A glutamine on one of the target's helices stood out in the starting complex, where four different binder residues formed hydrogen bonds with it. The target was a bacterial macro domain-containing protein, and the binder was a nanobody of 112 residues. All structures and outcomes described here are predictions from a model, and none has been checked by experiment.

Target sequence: MRKLNIVSGNILDYLSGIDAIVNSANKYMTSGSGVSGAIYKAANKEKLEAYCKENYRILMKTNEVRITPGFDLGIDIIHIYTPKFLKEKEPIQMLLDAYSILLKVASEKGYKNIVTVSLGTGVHGYKHEDVAKPVLGLIKDYLKYSDASFSITLVLSTEDIRDLYINYLN

Starting nanobody: EVQLVESGGGLVQAGGSLRLSCVASGIDVEGHVLAWYRQPPGNERDWVATILIGNTLYADSVKGRFTVSRDNAKNTLYLQMNSLEPEDTATYYCWDQLNLIWGQGTLVTVSS

Modelled complex:
Amino acid sequence: MRKLNIVSGNILDYLSGIDAIVNSANKYMTSGSGVSGAIYKAANKEKLEAYCKENYRILMKTNEVRITPGFDLGIDIIHIYTPKFLKEKEPIQMLLDAYSILLKVASEKGYKNIVTVSLGTGVHGYKHEDVAKPVLGLIKDYLKYSDASFSITLVLSTEDIRDLYINYLN
Amino acid sequence: EVQLVESGGGLVQAGGSLRLSCVASGIDVEGHVLAWYRQPPGNERDWVATILIGNTLYADSVKGRFTVSRDNAKNTLYLQMNSLEPEDTATYYCWDQLNLIWGQGTLVTVSS
Repeated sequence: MRKLNIVSGNILDYLSGIDAIVNSANKYMTSGSGVSGAIYKAANKEKLEAYCKENYRILMKTNEVRITPGFDLGIDIIHIYTPKFLKEKEPIQMLLDAYSILLKVASEKGYKNIVTVSLGTGVHGYKHEDVAKPVLGLIKDYLKYSDASFSITLVLSTEDIRDLYINYLN
Repeated sequence: EVQLVESGGGLVQAGGSLRLSCVASGIDVEGHVLAWYRQPPGNERDWVATILIGNTLYADSVKGRFTVSRDNAKNTLYLQMNSLEPEDTATYYCWDQLNLIWGQGTLVTVSS
């Protein structure tokens, strides 16, 4: 699927031609661990944290989206605070809501090419085998109606996980 | 503009069946991610089911009793509700997952 790219590795290696990178934020919008920490470091942690402290003084609510400059990344950062699997009554549906809100904001901002990790599958406790099929179904539906020039790259941590997602495409 | 119009609600006895309809305009229901929610009197809106391409998700409370389907020719989403219980009493809403648009709702009352 040309408008959807499913790849593995480091999200920071997939920024060519990208308008915005999605960050799985903590509610404080501070540098976290893992991919979020790497995004902050690549953007310039000091500048990005200072920007968030000055411009976003209220904690993020679940499924809230906030946009920041990417500073040294040279592209915008789309921050989203995803649901925690064990805290939600209907965790899979709440995660679909996260993706819907993300895609709506990307459309409203006019982003053509975005890159993202799998939302919620890290410390927030979602398992890839539970979310891959419904998340890909939502993305495919979005792409059916999106501008022909729109693309989304989904970066998975390993080849095995990438292959899991690819298998649900067909 | 996207518009969703629910119908088919009414009074039904416990153990009975009812089919709700959601007629869409501004989108094609074929392949579109759509959902049913319900709001019991005095309570929050609860998720019931979501239909995607090649998959349908159901809340545990309705699995085996409720079925979501679509009629692409009529541009309509259906909720078939069987083995109804008084706890199923609610206003039922159609939800467009992508556009974040609600229908106006249709009331279902299940009497004992």

Residues are numbered sequentially along each chain, without an antibody numbering scheme. The glutamine was target Q93, and its partners were binder Y37, W47, T50 and Q97. Nearby, binder D46 formed a salt bridge with target K89. CDR1 and CDR2 lay along the target stretch from K133 to K144, while CDR3 reached both that stretch and the one from Q93 to K104. Each mutant was made from, and compared with, the best design so far, called the template.

T50Y, in CDR2, made the nanobody far less likely to bind, by the model. The threonine had hydrogen-bonded to target Q93, and with tyrosine the binder could not be placed reliably. A large aromatic ring may not fit among the residues gathered around that glutamine.

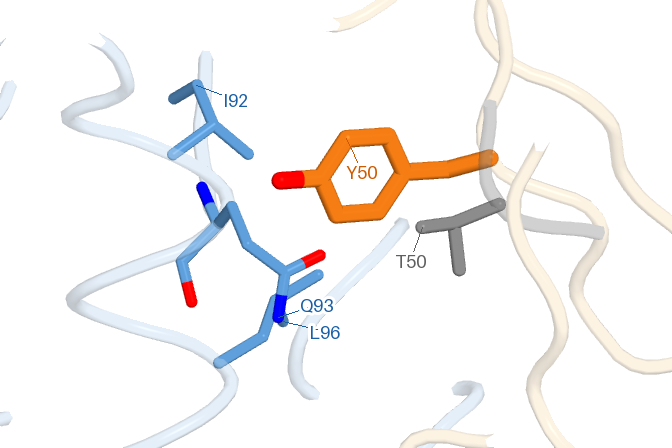
T50Y near target I92, Q93 and L96, with the old side chain in gray, the new one in orange and target residues in blue. Each close-up shows one of several predicted models, with close polar atoms joined by dashes; the text goes by what most predictions agree on, which may be fewer bonds.

L98G, in CDR3, lowered the predicted likelihood of binding. The leucine had rested against target L138, D141 and Y142, whereas glycine only grazed Y142. The backbone hydrogen bond from binder E30 to target K144 also disappeared. Removing the side chain probably left a largely hydrophobic patch uncovered.

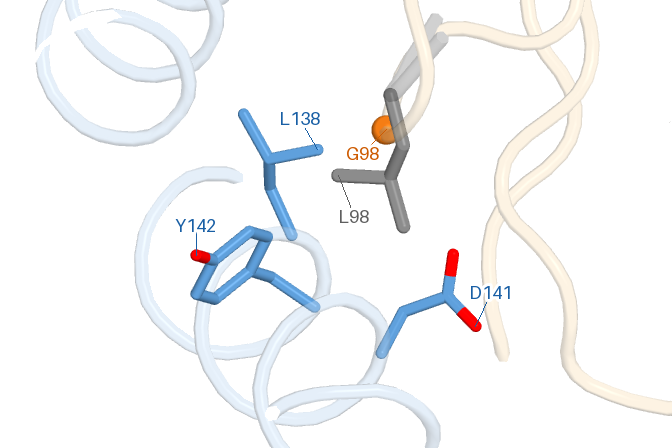
L98G beside target L138, D141 and Y142.

With L52W+Q97S, binding became much less likely in the model. Binder L52 in CDR2 had covered target P134 and G137, and binder Q97 in CDR3 had hydrogen-bonded to target Q93, D97 and S100. The mutant had no dependable pose. Tryptophan may have been too bulky, or serine too short, but the two effects could not be separated.

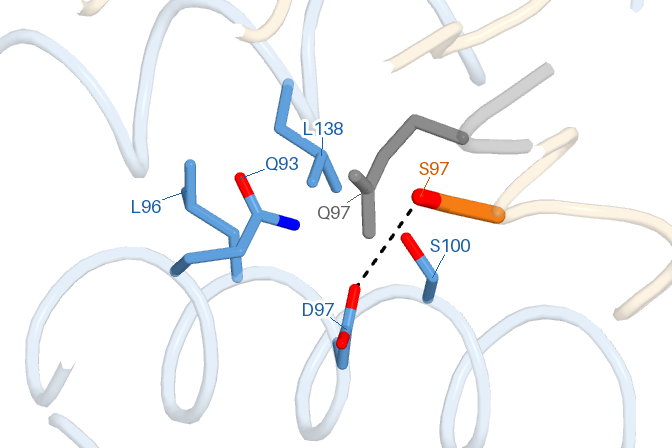
Q97S with target Q93, L96, D97, S100 and L138.

G54L, in CDR2, left the predicted chance of binding about where it was. Glycine had made a backbone hydrogen bond to target K133, and leucine leaned on that lysine instead. One modest contact seems to have stood in for another.

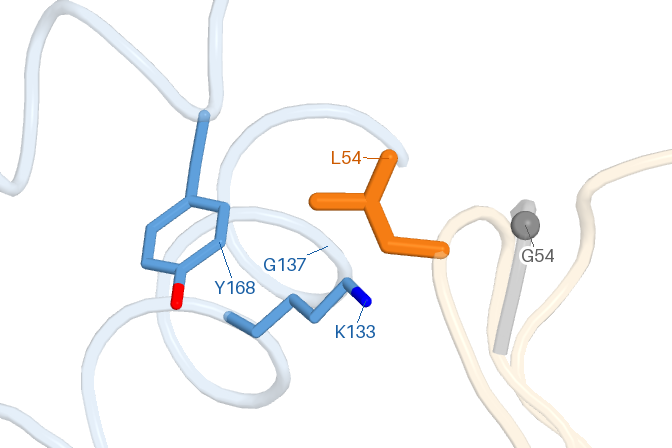
G54L near target K133, G137 and Y168.

The T50S mutant was far less likely to bind, according to the model. Serine kept the hydrogen bond to target Q93, so the contacts did not explain the drop. Since tyrosine had also fared badly, the position may need threonine's particular shape, with a methyl group that fills space or steadies the hydroxyl.

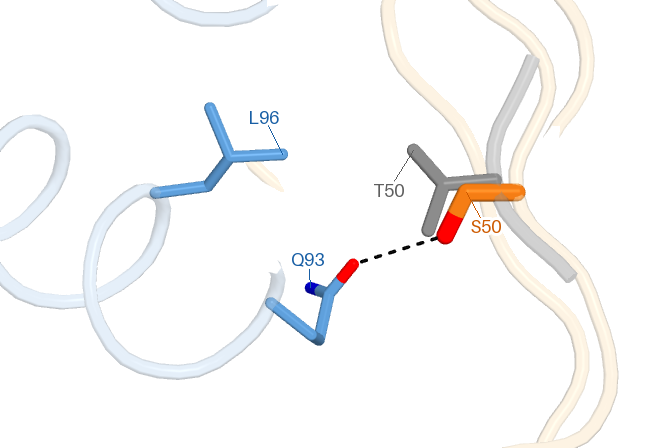
T50S next to target Q93 and L96.

D28I, in CDR1, made binding more likely by the model, and this mutant became the template. Both aspartate and isoleucine only brushed target Y145, and binder E30 lost its backbone hydrogen bond to target K144. No new contact accounted for the gain. Removing a negative charge may have helped, or the loop may have settled differently.

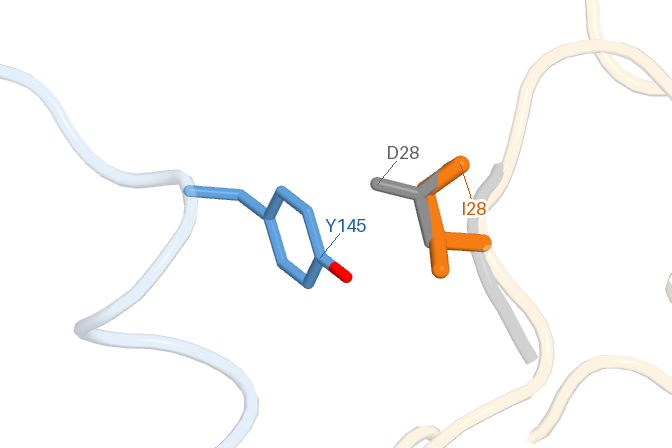
D28I near target Y145.

I53S+L98I raised the predicted likelihood of binding, and both mutations were carried forward. In CDR2, I53 had made no lasting contact, whereas serine hydrogen-bonded to target D141 and K144 and also engaged D141 through its backbone. In CDR3, I98 lay against target Y142 and Y145, where leucine had covered L138, D141 and Y142.

Binder H32 and V33 lost their hydrogen bonds to target D141, and binder Q97 came away from target L138. A small hydroxyl suits a charged surface and isoleucine suits aromatic rings, but neither mutation was tried alone, so the credit belonged to the pair.

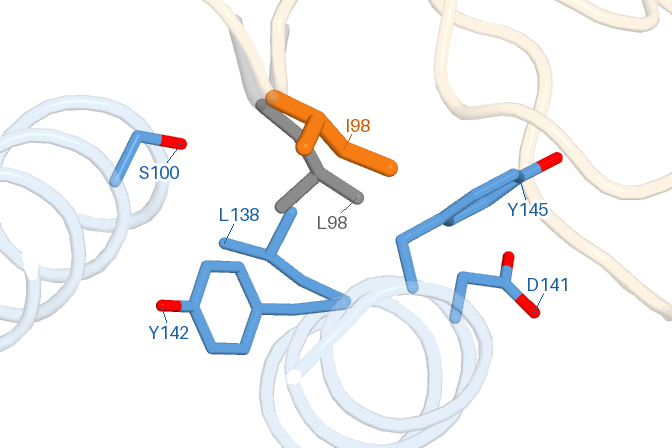
L98I among target S100, L138, D141, Y142 and Y145.

I28T made no real difference to predicted binding, and isoleucine stayed. In this template, binder I28 made a backbone hydrogen bond to target Y145, which threonine preserved, while binder G54 regained its backbone bond to target K133. A main-chain contact can tolerate different side chains, and the earlier gain at position 28 apparently did not require a strongly hydrophobic one.

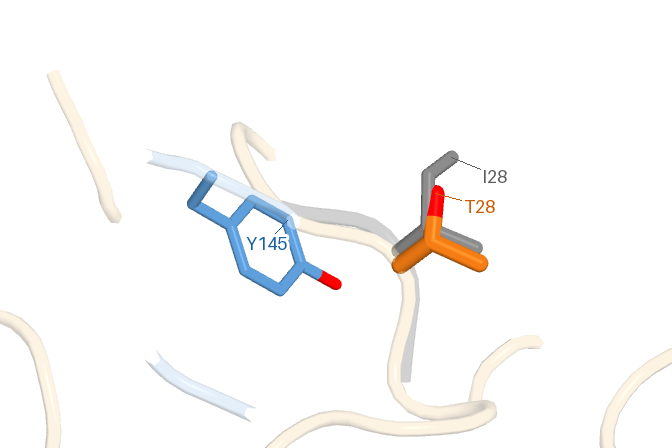
I28T beside target Y145.

G54Q left the binder much less likely to bind, by the model. Glycine had been only lightly in touch with target K133; glutamine found no stable partner, and the nanobody adopted a different pose. Leucine had been tolerated here on the starting design, so size alone was an unlikely explanation.

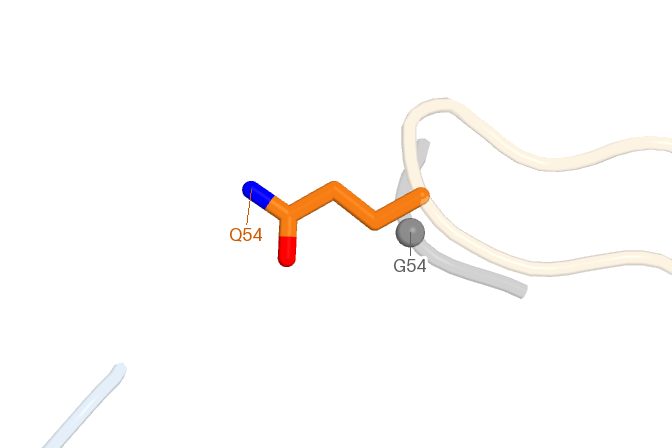
G54Q, with the old binder laid onto the new pose and no target residue close enough to be drawn.

After Q97N, the nanobody was about as likely to bind as the template, by the model. Asparagine reproduced the hydrogen bonds to target Q93, D97 and S100, including the backbone bond to S100, although binder I98 lost contact with target Y145. An amide can both donate and accept hydrogen bonds, and the shorter one seemed to reach well enough. Glutamine was retained.

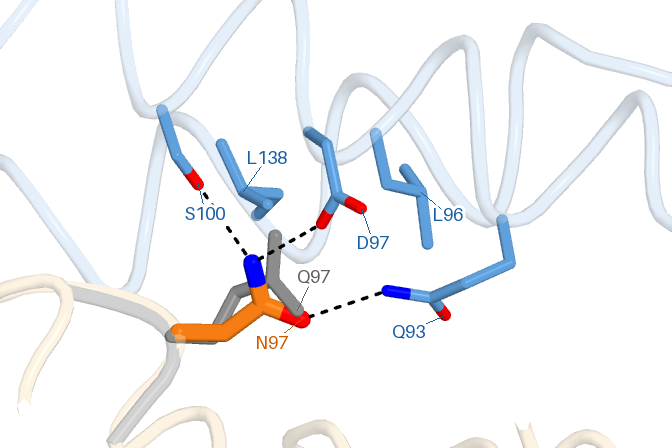
Q97N with target Q93, L96, D97, S100 and L138.

V33S, in CDR1, gave a design that the model found more likely to bind, and it became the template. Valine had sat against target L138 and D141, while serine hydrogen-bonded to D141. Binder I98 lost its contact with target Y145. A carboxylate covered by a binder is costly to leave without polar partners, so a hydroxyl probably suited it better than valine's methyl groups.

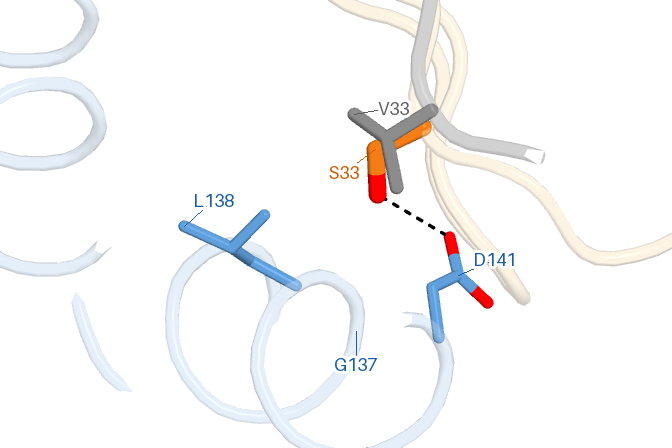
V33S beside target G137, L138 and D141.

Q97I reduced the modelled chance of binding. Isoleucine kept the backbone hydrogen bond to target S100 and touched target L138, but it could not make the side-chain bonds to target Q93, D97 and S100. Binder S33 gained a backbone bond to target D141. The new contacts apparently did not make up for the lost polar network.

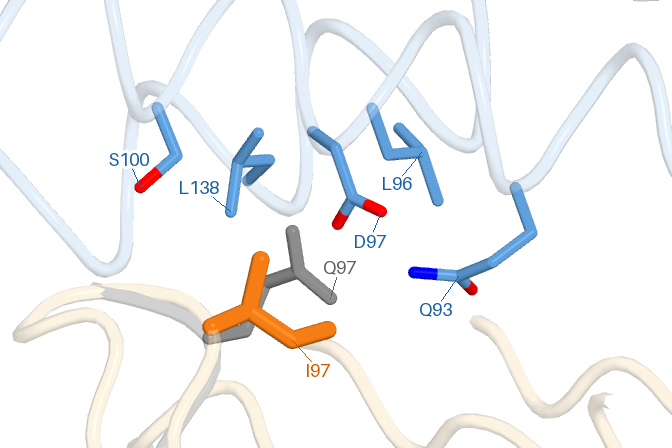
Q97I among target Q93, L96, D97, S100 and L138.

For L52M, the predicted likelihood of binding was essentially unchanged, and leucine was kept. In the template it covered target L96, P134, G137 and L138. Methionine reached all but L138, and binder S33 added a backbone hydrogen bond to target D141. This nonpolar patch seemed to accept either medium-sized hydrophobic side chain.

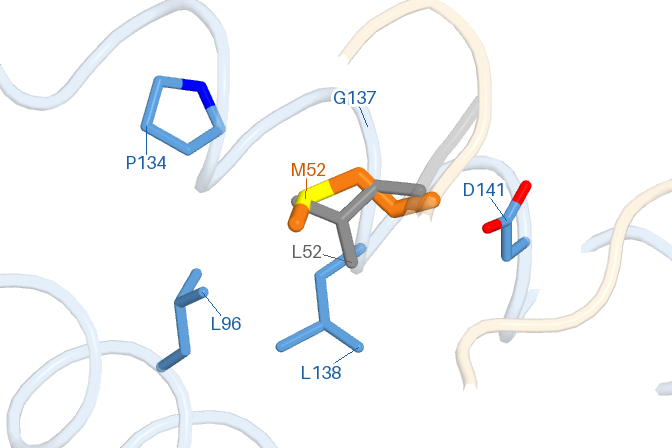
L52M against target L96, P134, G137, L138 and D141.

G31V+G54Q was neither more nor less likely to bind, by the model, and was not kept. Position 31 in CDR1 remained marginal, with valine skimming target D141 where glycine had skimmed D141 and K144. Q54 gave up the backbone bond to target K133 and made only glancing contact with K133, K140 and Y168. Binder I98 and N99 both settled against target Y145, N99 with a hydrogen bond.

The earlier harm from G54Q did not recur. Either G31V or the intervening V33S could have made the difference, so the effect of glutamine appeared to depend on its background.

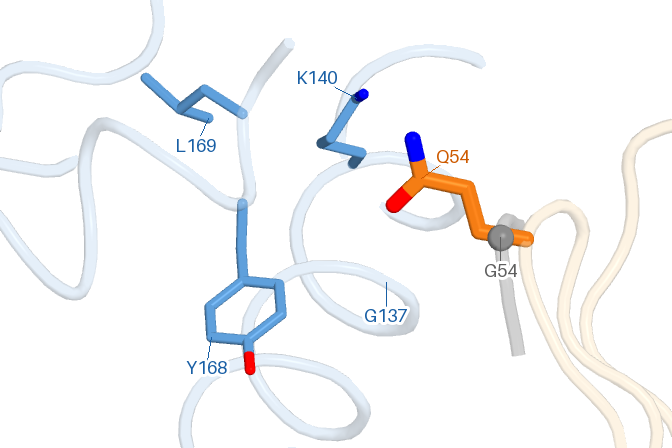
G54Q near target G137, K140, Y168 and L169.

G31H had little effect on how likely the model judged binding, and the template stood. Histidine lay against target K144, which glycine had only grazed, and binder I98 and N99 made the same contacts with target Y145 as in the previous mutant. These additions at the rim of the site seemed to contribute little.

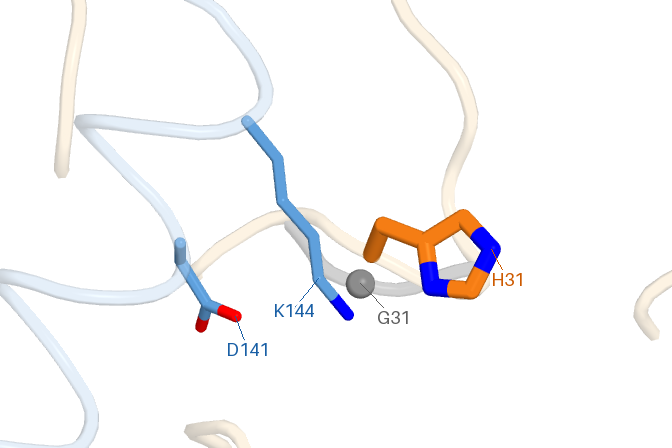
G31H beside target D141 and K144.

Q97V was less likely to bind than the template, by the model. Valine retained only the backbone hydrogen bond to target S100 and lost the side-chain bonds to target Q93, D97 and S100. Together with the isoleucine and asparagine results, this suggested that the amide mattered more than the length of the side chain.

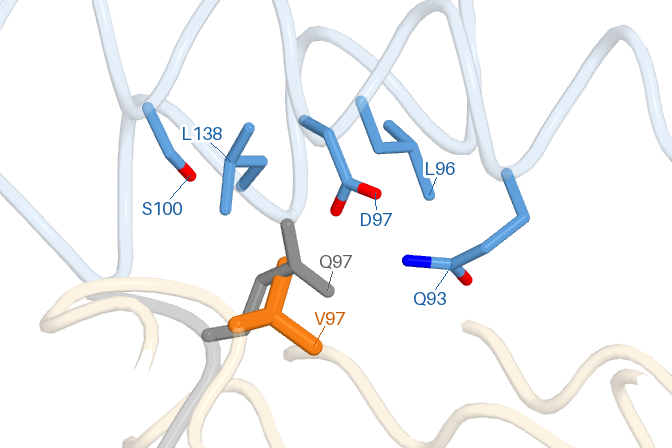
Q97V with target Q93, L96, D97, S100 and L138.

The best design overall carried D28I+V33S+I53S+L98I. By the model it was far more likely to bind than the starting nanobody, and its interface was predicted with confidence.

Final nanobody: EVQLVESGGGLVQAGGSLRLSCVASGIIVEGHSLAWYRQPPGNERDWVATILSGNTLYADSVKGRFTVSRDNAKNTLYLQMNSLEPEDTATYYCWDQINLIWGQGTLVTVSS

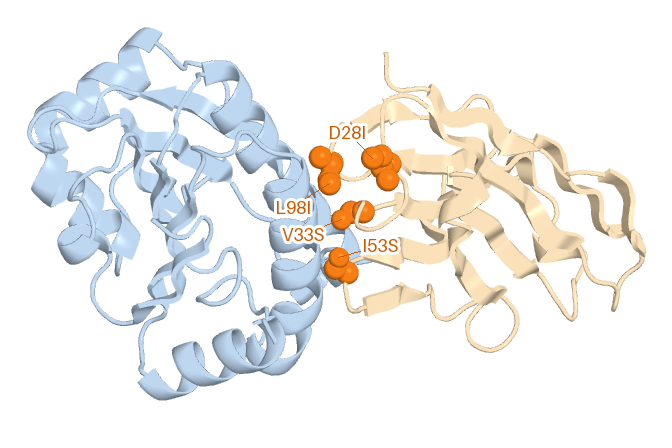
The final complex, with the target in pale blue, the binder in pale orange and the side chains that differ from the start as orange spheres.

The predictions favored polar partners for the target's polar residues. Around target Q93, D97 and S100, that meant threonine at binder position 50 and an amide, glutamine or asparagine, at binder position 97. At target D141 they favored small hydroxyls, with serine at binder position 33 and, on evidence shared with L98I, at 53. Binder D46 against target K89, W47 against target E90 and Q93, N55 against target K133 and L100 against target I101 and K104 also belonged to the final interface, but were never varied.

The nonpolar patches were best served in the model by medium-sized hydrophobic residues: leucine or methionine at binder position 52, over target L96, P134 and G137, and isoleucine or leucine at 98, against target Y142. Binder position 28 did better uncharged, 31 was permissive, and glycine was the safest choice at 54. The predictions argued against tyrosine or serine at 50, aliphatic side chains at 97, glycine at 98 and the L52W+Q97S pair, and they suggested caution with glutamine at 54.